The binder covered a largely helical surface of endoplasmic reticulum protein 29 from Perkinsus olseni, where lysines and arginines lay among a few glutamates and nonpolar side chains.

Target sequence: MTIEWKRWRVALQRLVQEYFSSDSSERRAELLKEVKASSDQYKEHDLAKFYPTILEKVSVKGEEYCAKELTRITSMLDKTKDSINEDKREEMRGKTQVLNVCKAAAEAASKSGDEL

Starting design, an 86-residue minibinder: MTKEEKLKLAFKILDILEEIDLNGVSKYTILISNLASEEKRLKSEGKDSSATVRAKNEAIKELKAFLKIEDELKDIQEKIIKEIEQ

Structure prediction before any mutation:
Amino acid sequence: MTIEWKRWRVALQRLVQEYFSSDSSERRAELLKEVKASSDQYKEHDLAKFYPTILEKVSVKGEEYCAKELTRITSMLDKTKDSINEDKREEMRGKTQVLNVCKAAAEAASKSGDEL
Amino acid sequence: MTKEEKLKLAFKILDILEEIDLNGVSKYTILISNLASEEKRLKSEGKDSSATVRAKNEAIKELKAFLKIEDELKDIQEKIIKEIEQ
Repeated sequence: MTIEWKRWRVALQRLVQEYFSSDSSERRAELLKEVKASSDQYKEHDLAKFYPTILEKVSVKGEEYCAKELTRITSMLDKTKDSINEDKREEMRGKTQVLNVCKAAAEAASKSGDEL
Repeated sequence: MTKEEKLKLAFKILDILEEIDLNGVSKYTILISNLASEEKRLKSEGKDSSATVRAKNEAIKELKAFLKIEDELKDIQEKIIKEIEQ
């Protein structure tokens, strides 16, 4: 792996953080397009595909989506740990990394709003 | 069903949910966003937007249908996984 693939995670994480700190539906729609374009640019990286999909779910299901989905996937990983399907489990562990980024960004934005 | 069969079905549901996300939810979320932008542009130009609004409403209907199917599959998956521990 090259050091550049780590930089793509930082770029996508920053867009997710900006999404939640925005209070304009127009700006959020622009950020979704940017996340998708950035994800397509880095499509050779396994986790990039989760960023636009997860934010699209937030836009339709609400701010609580990432925390709820993280709980669901984490429970599934715990209950299937005796399974031999390690490829699928590793994919779901990767999704939890992106869901954690999303959940943390949502919490940070809510906390900043409370302070102001 | 055996434990192994339940596990295989639960992971198969994950594959179906990913397909719904990519070819249903993502597709119609993007379409709705684009149609909403076109609607705003037409209204700001004083042009008729009624066809764009109708297309947007149909896309919303499709998105809701995919979200309902997704929620039902998640409920089934959760029940299957709870039964693995029995």

All structures and outcomes were computed rather than measured, with each effect inferred by comparing predicted interfaces. Each round applied substitutions to the baseline, the best design up to that point, and only improvements were carried forward. Residues belong to the binder unless assigned to the target.

In round 1, the D15S+K74R variant's engagement with the target likely faded. D15, on the first helix, had formed a salt bridge with target K88, which the short, neutral serine scarcely reached. On the second helix, R74 reproduced the lysine's contacts, including a salt bridge with target E69. E18 also lost its bridge to target K49, so reduced charge pairing was a plausible cause.

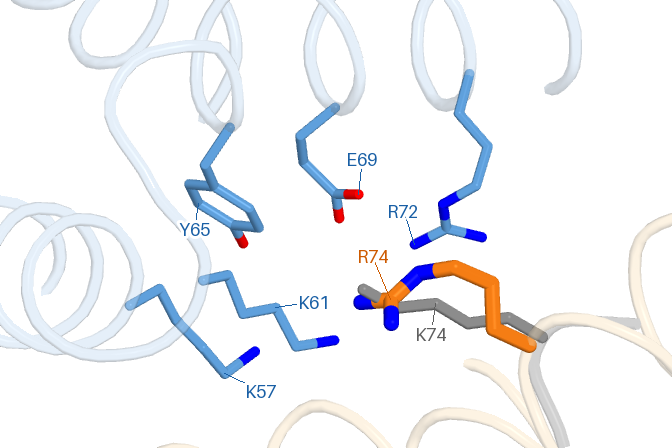
K74R is shown with the old side chain in gray, the new one in orange, and target K57, K61, Y65, E69 and R72 in blue. Here and below, any dashes link polar atoms that lie close in one sampled model; some don't hold up in repeat predictions, and the text doesn't count them.

In round 2, D21M+I81V sharply lowered predicted binding. D21 had paired with target K57, and I81 had rested against target M76 and K79. The variant could not be placed on the target with confidence, leaving no reliable contacts to explain the decline.

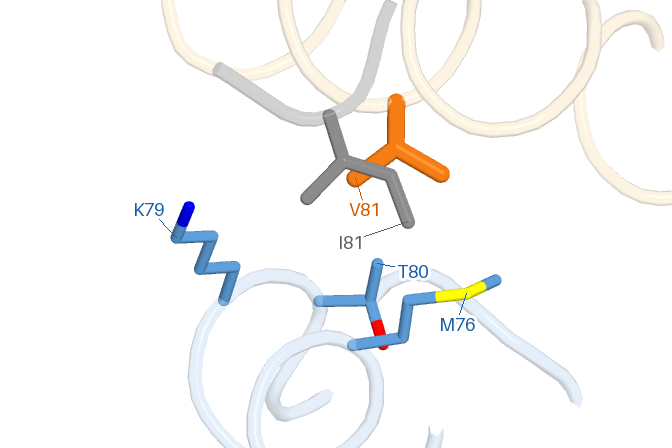
I81V is shown with target M76, K79 and T80.

In round 3, the K3E+I30F variant was predicted to bind about as well as the baseline. K3 had formed a salt bridge with target D82, and I30 had lain against target K36. Neither replacement held a stable contact, suggesting that the original interactions contributed little.

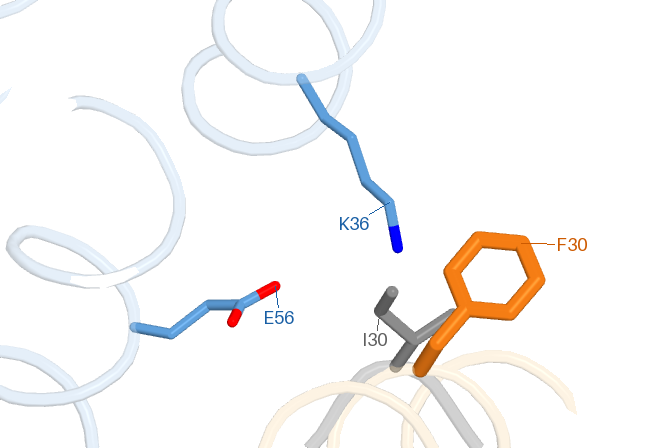
I30F is shown with target K36 and E56.

In round 4, engagement likely remained steady with L14I+T29S. Isoleucine met the same target residues as leucine: M76, K88 and M92. Serine stayed against target E56 and added a hydrogen bond to it. Both substitutions largely preserved side-chain chemistry, consistent with the outcome.

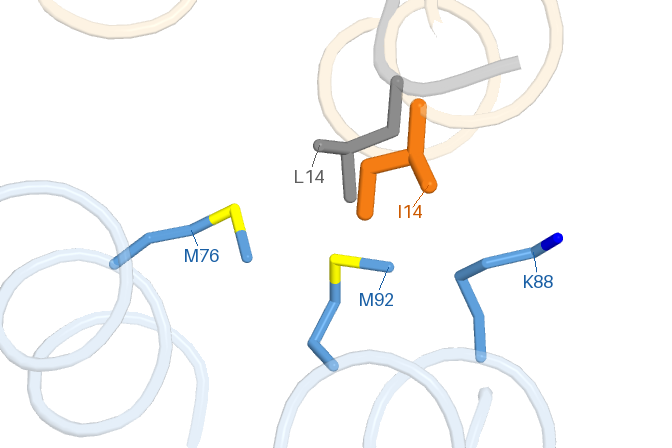
L14I is shown with target M76, K88 and M92.

In round 5, L7A+F11W raised predicted binding and became the baseline. The smaller A7 kept contact with target T80 but gave up target S83. Like phenylalanine, W11 lay against target T80, K88 and R89, but it exchanged target S83 and N85 for the nonpolar M76, L77, I84 and M92, and hydrogen-bonded to target T80. Positions 7 and 11 lay one helical turn apart, so trimming the leucine may have helped an aromatic ring settle, although neither substitution was tested alone.

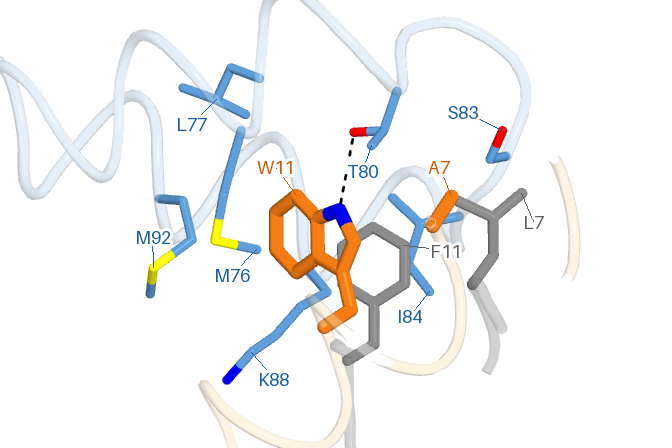
L7A+F11W is shown with target M76, L77, T80, S83, I84, K88 and M92.

In round 6, the T29A+K74R variant was modelled as a worse binder than the baseline. T29 had fitted against target E56 and V60, which alanine only grazed, and I81 lost contact with target K79. R74 again matched the lysine's contacts. Lost packing may have mattered, but both variants containing K74R had declined, so the arginine also remained suspect.

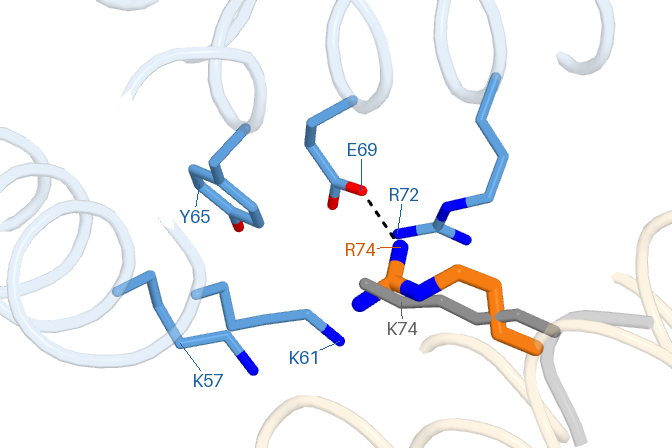
K74R is shown with target K57, K61, Y65, E69 and R72.

In round 7, engagement likely intensified with I30H+I81L, and both substitutions were kept. I30 had only skirted target K36 and E56 in this baseline, whereas histidine lay against target E56 and hydrogen-bonded to it. L81 retained the contacts with target S75, M76 and K79. The new polar interaction was the more visible explanation, though leucine's different shape could also have helped.

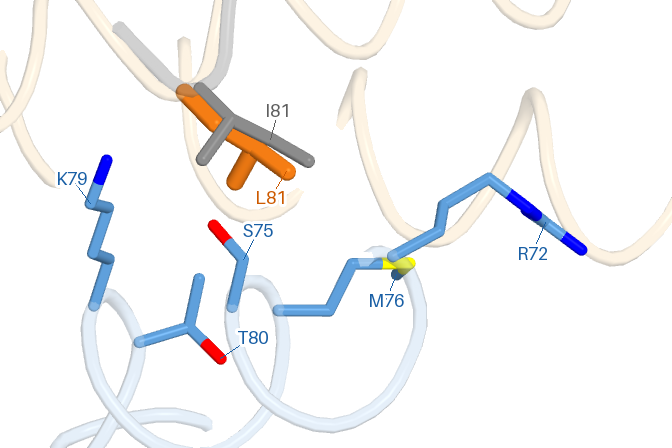
I81L is shown with target R72, S75, M76, K79 and T80.

In round 8, W11F+K82W kept predicted binding steady. Phenylalanine lost the hydrogen bond to target T80 and the contacts with target M76, L77 and M92, but stayed against target T80, K88 and R89. K82 had only brushed target K79, and W82 found no lasting partner. Tryptophan's extra contacts at position 11 therefore appeared dispensable.

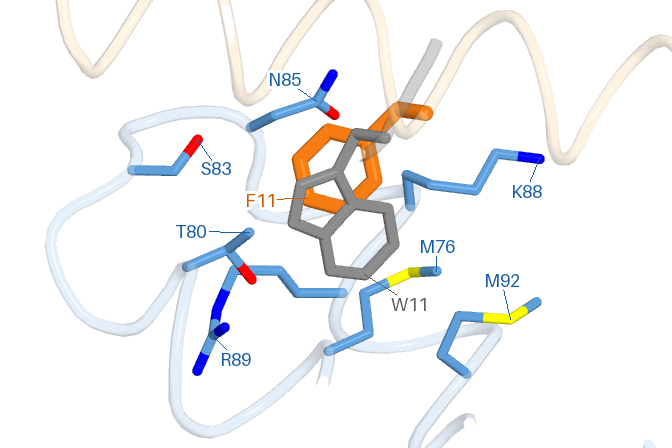
W11F is shown with target M76, T80, N85, K88, R89 and M92.

In round 9, the L14N+G24P variant was a better predicted binder than the baseline and replaced it. Asparagine kept leucine's contact with target M76, left target M92 and hydrogen-bonded to target R72. Nearby, E18 now lay against target M92 and K95. Neither G24 nor P24 made steady target contact, so any benefit from proline was probably indirect, perhaps through a more constrained backbone. The two contributions could not be separated.

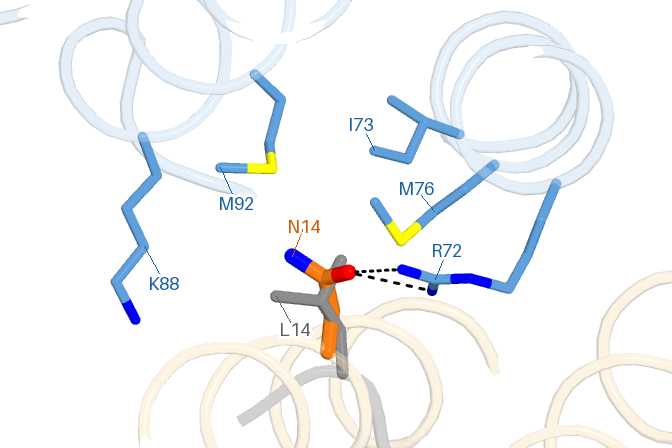
L14N is shown with target R72, I73, M76, K88 and M92.

In round 10, the A10S+N34T variant's engagement likely held steady. Serine, like alanine, only skimmed target M76. Threonine lost the hydrogen bond from N34 to target K33, and S26 lost one to target K36, suggesting that neither bond was essential.

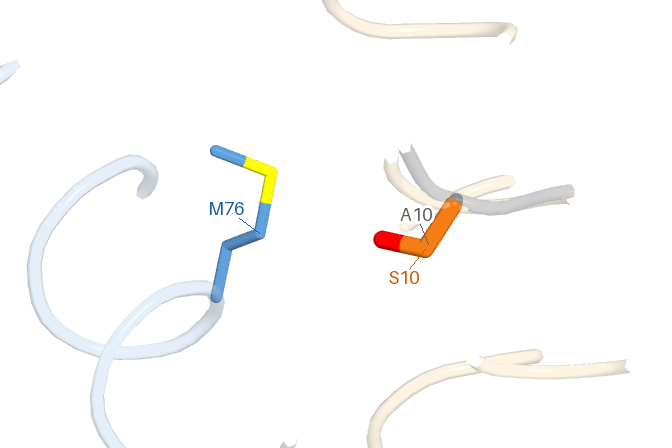
A10S is shown with target M76.

In round 11, D21Q+L22A left computed binding about the same. Glutamine gave up the salt bridge with target K57 but hydrogen-bonded to target Y65, K95 and the backbone of target T53, which may have compensated. Position 22 made only glancing contact with target T53 before and after.

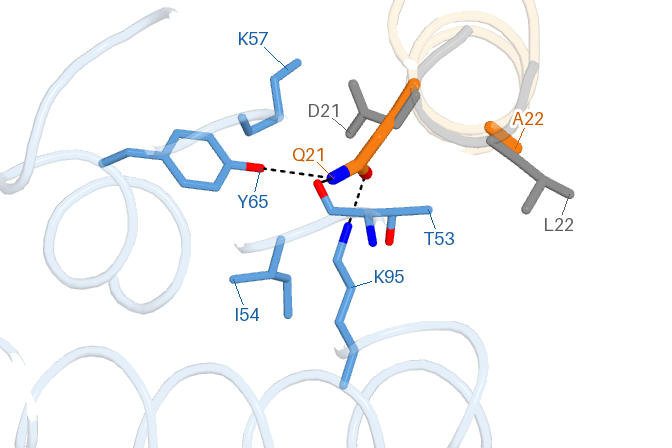
D21Q+L22A is shown with target T53, I54, K57, Y65 and K95.

In round 12, the E70G+D71Y variant was predicted to bind worse than the baseline. These adjacent acids on the second helix had formed salt bridges with target K57 and K61, respectively, and neither replacement maintained a contact. D15 also lost its bridge to target K88. Poorer charge complementarity was the likely cause, and glycine may additionally have loosened the helix.

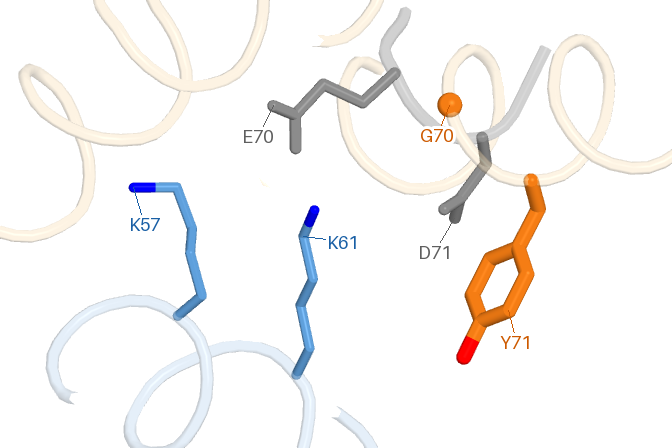
E70G+D71Y is shown with target K57 and K61.

In round 13, engagement likely stayed level with W11Y+E85Y. Y11 lost target L77, I84 and M92 but remained against target M76, T80, K88 and R89, hydrogen-bonding to T80 and R89. Y85 traded a salt bridge with target K79 for a hydrogen bond to its backbone. Each tyrosine apparently offered an adequate mix of packing and polar contact.

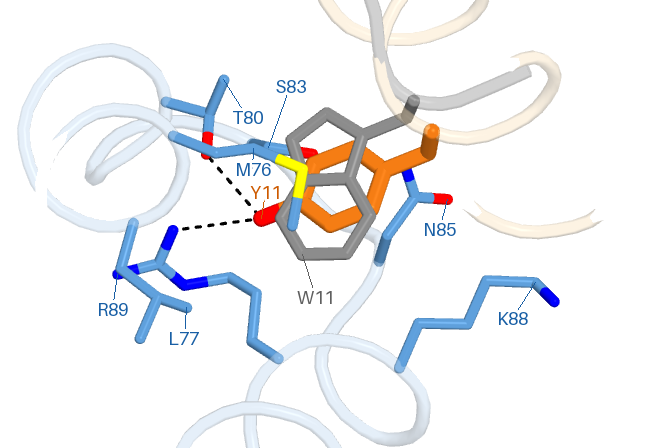
W11Y is shown with target M76, L77, T80, N85, K88 and R89.

In round 14, L17F+H30E lowered predicted binding. F17 settled against target R72, which leucine had hardly reached. E30 formed a salt bridge with target K36 but lost histidine's packing against target L32, K36 and E56, along with its hydrogen bond to the last. A carboxylate cannot normally donate that bond and may have been repelled by target E56, although a cost from F17 was not excluded.

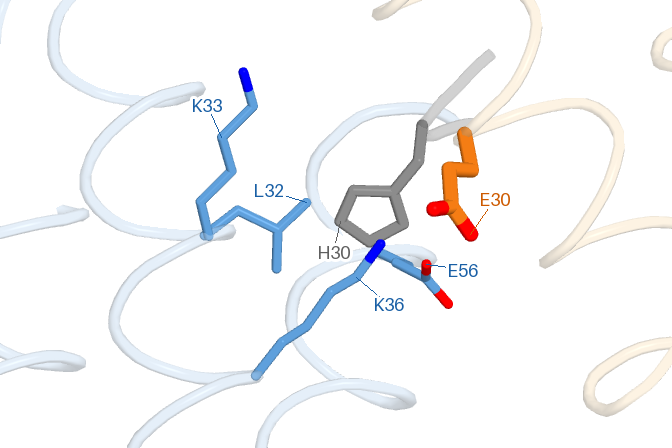
H30E is shown with target L32, K33, K36 and E56.

In round 15, the W11F+Q77E variant was modelled as about as good a binder as the baseline. Phenylalanine again made fewer contacts than tryptophan, retaining target M76, T80, K88 and R89. E77 turned a hydrogen bond with target R72 into a salt bridge. Either both substitutions were nearly neutral or their effects cancelled.

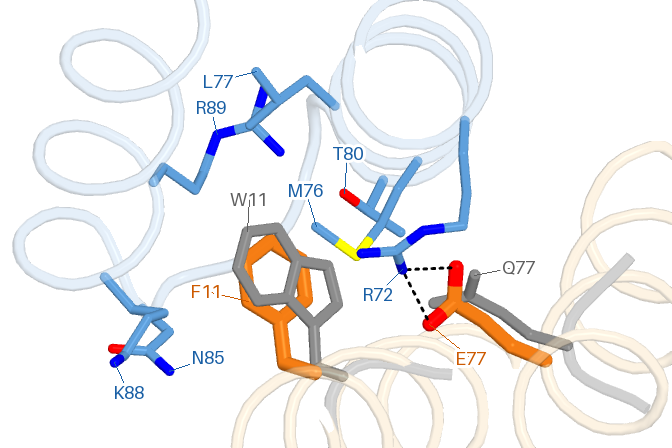
W11F+Q77E is shown with target R72, M76, L77, T80, K88 and R89.

In round 16, the N14Y+S26N variant's engagement likely faded greatly. Tyrosine lost the hydrogen bond to target R72 while gaining contacts with target I73, K88, M92 and K95. Its bulk may have displaced neighbours, since E18 no longer lay against target M92 and K95, nor W11 against target R89. N26 also lost serine's hydrogen bonds to target K36 and E56, so either site could have been responsible.

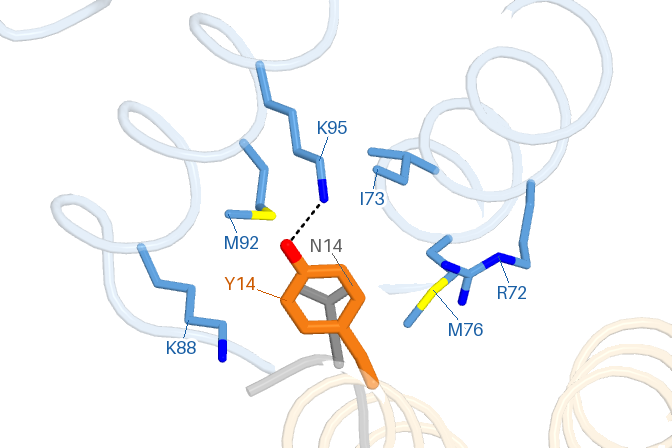
N14Y is shown with target R72, I73, M76, K88, M92 and K95.

The best design overall came from round 9. It carried L7A+F11W+L14N+G24P+I30H+I81L and was predicted to bind far better than the start, with a confidently modelled interface.

Final design: MTKEEKAKLAWKINDILEEIDLNPVSKYTHLISNLASEEKRLKSEGKDSSATVRAKNEAIKELKAFLKIEDELKDIQEKILKEIEQ

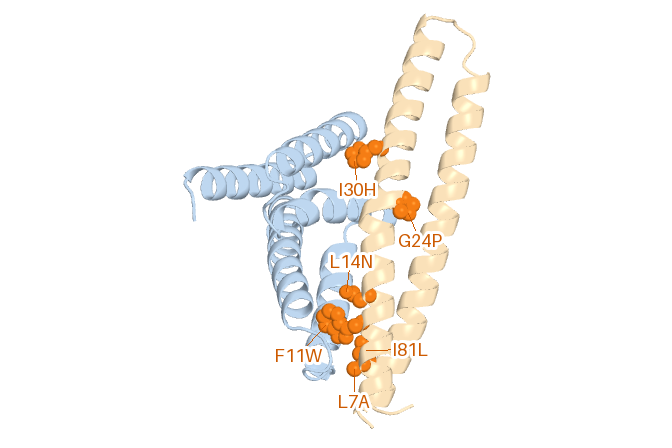
The final complex is shown with the target in pale blue, the binder in pale orange and the side chains that differ from the start as orange spheres.

On the first helix, the predictions favored an aromatic residue at position 11 against target T80, K88 and R89, together with a small residue at 7. Tryptophan made the broadest contacts, but variants with phenylalanine or tyrosine fared similarly. They also favored a compact polar residue at 14 facing target R72, an acid at 15 facing target K88, and hydrogen-bond donors at 26, 29 and 30 around target E56. On the second helix, the preferred design set acids at 70 and 71 against target K57 and K61, lysine at 74 against target E69, and leucine at 81 against target M76 and K79. Because substitutions came in pairs, these individual preferences remained inferences. With the same caveat, the predictions argued against removing acids without replacing their polar contacts, and against a bulky ring at 14, asparagine at 26, alanine at 29, an acid at 30, arginine at 74 and valine at 81.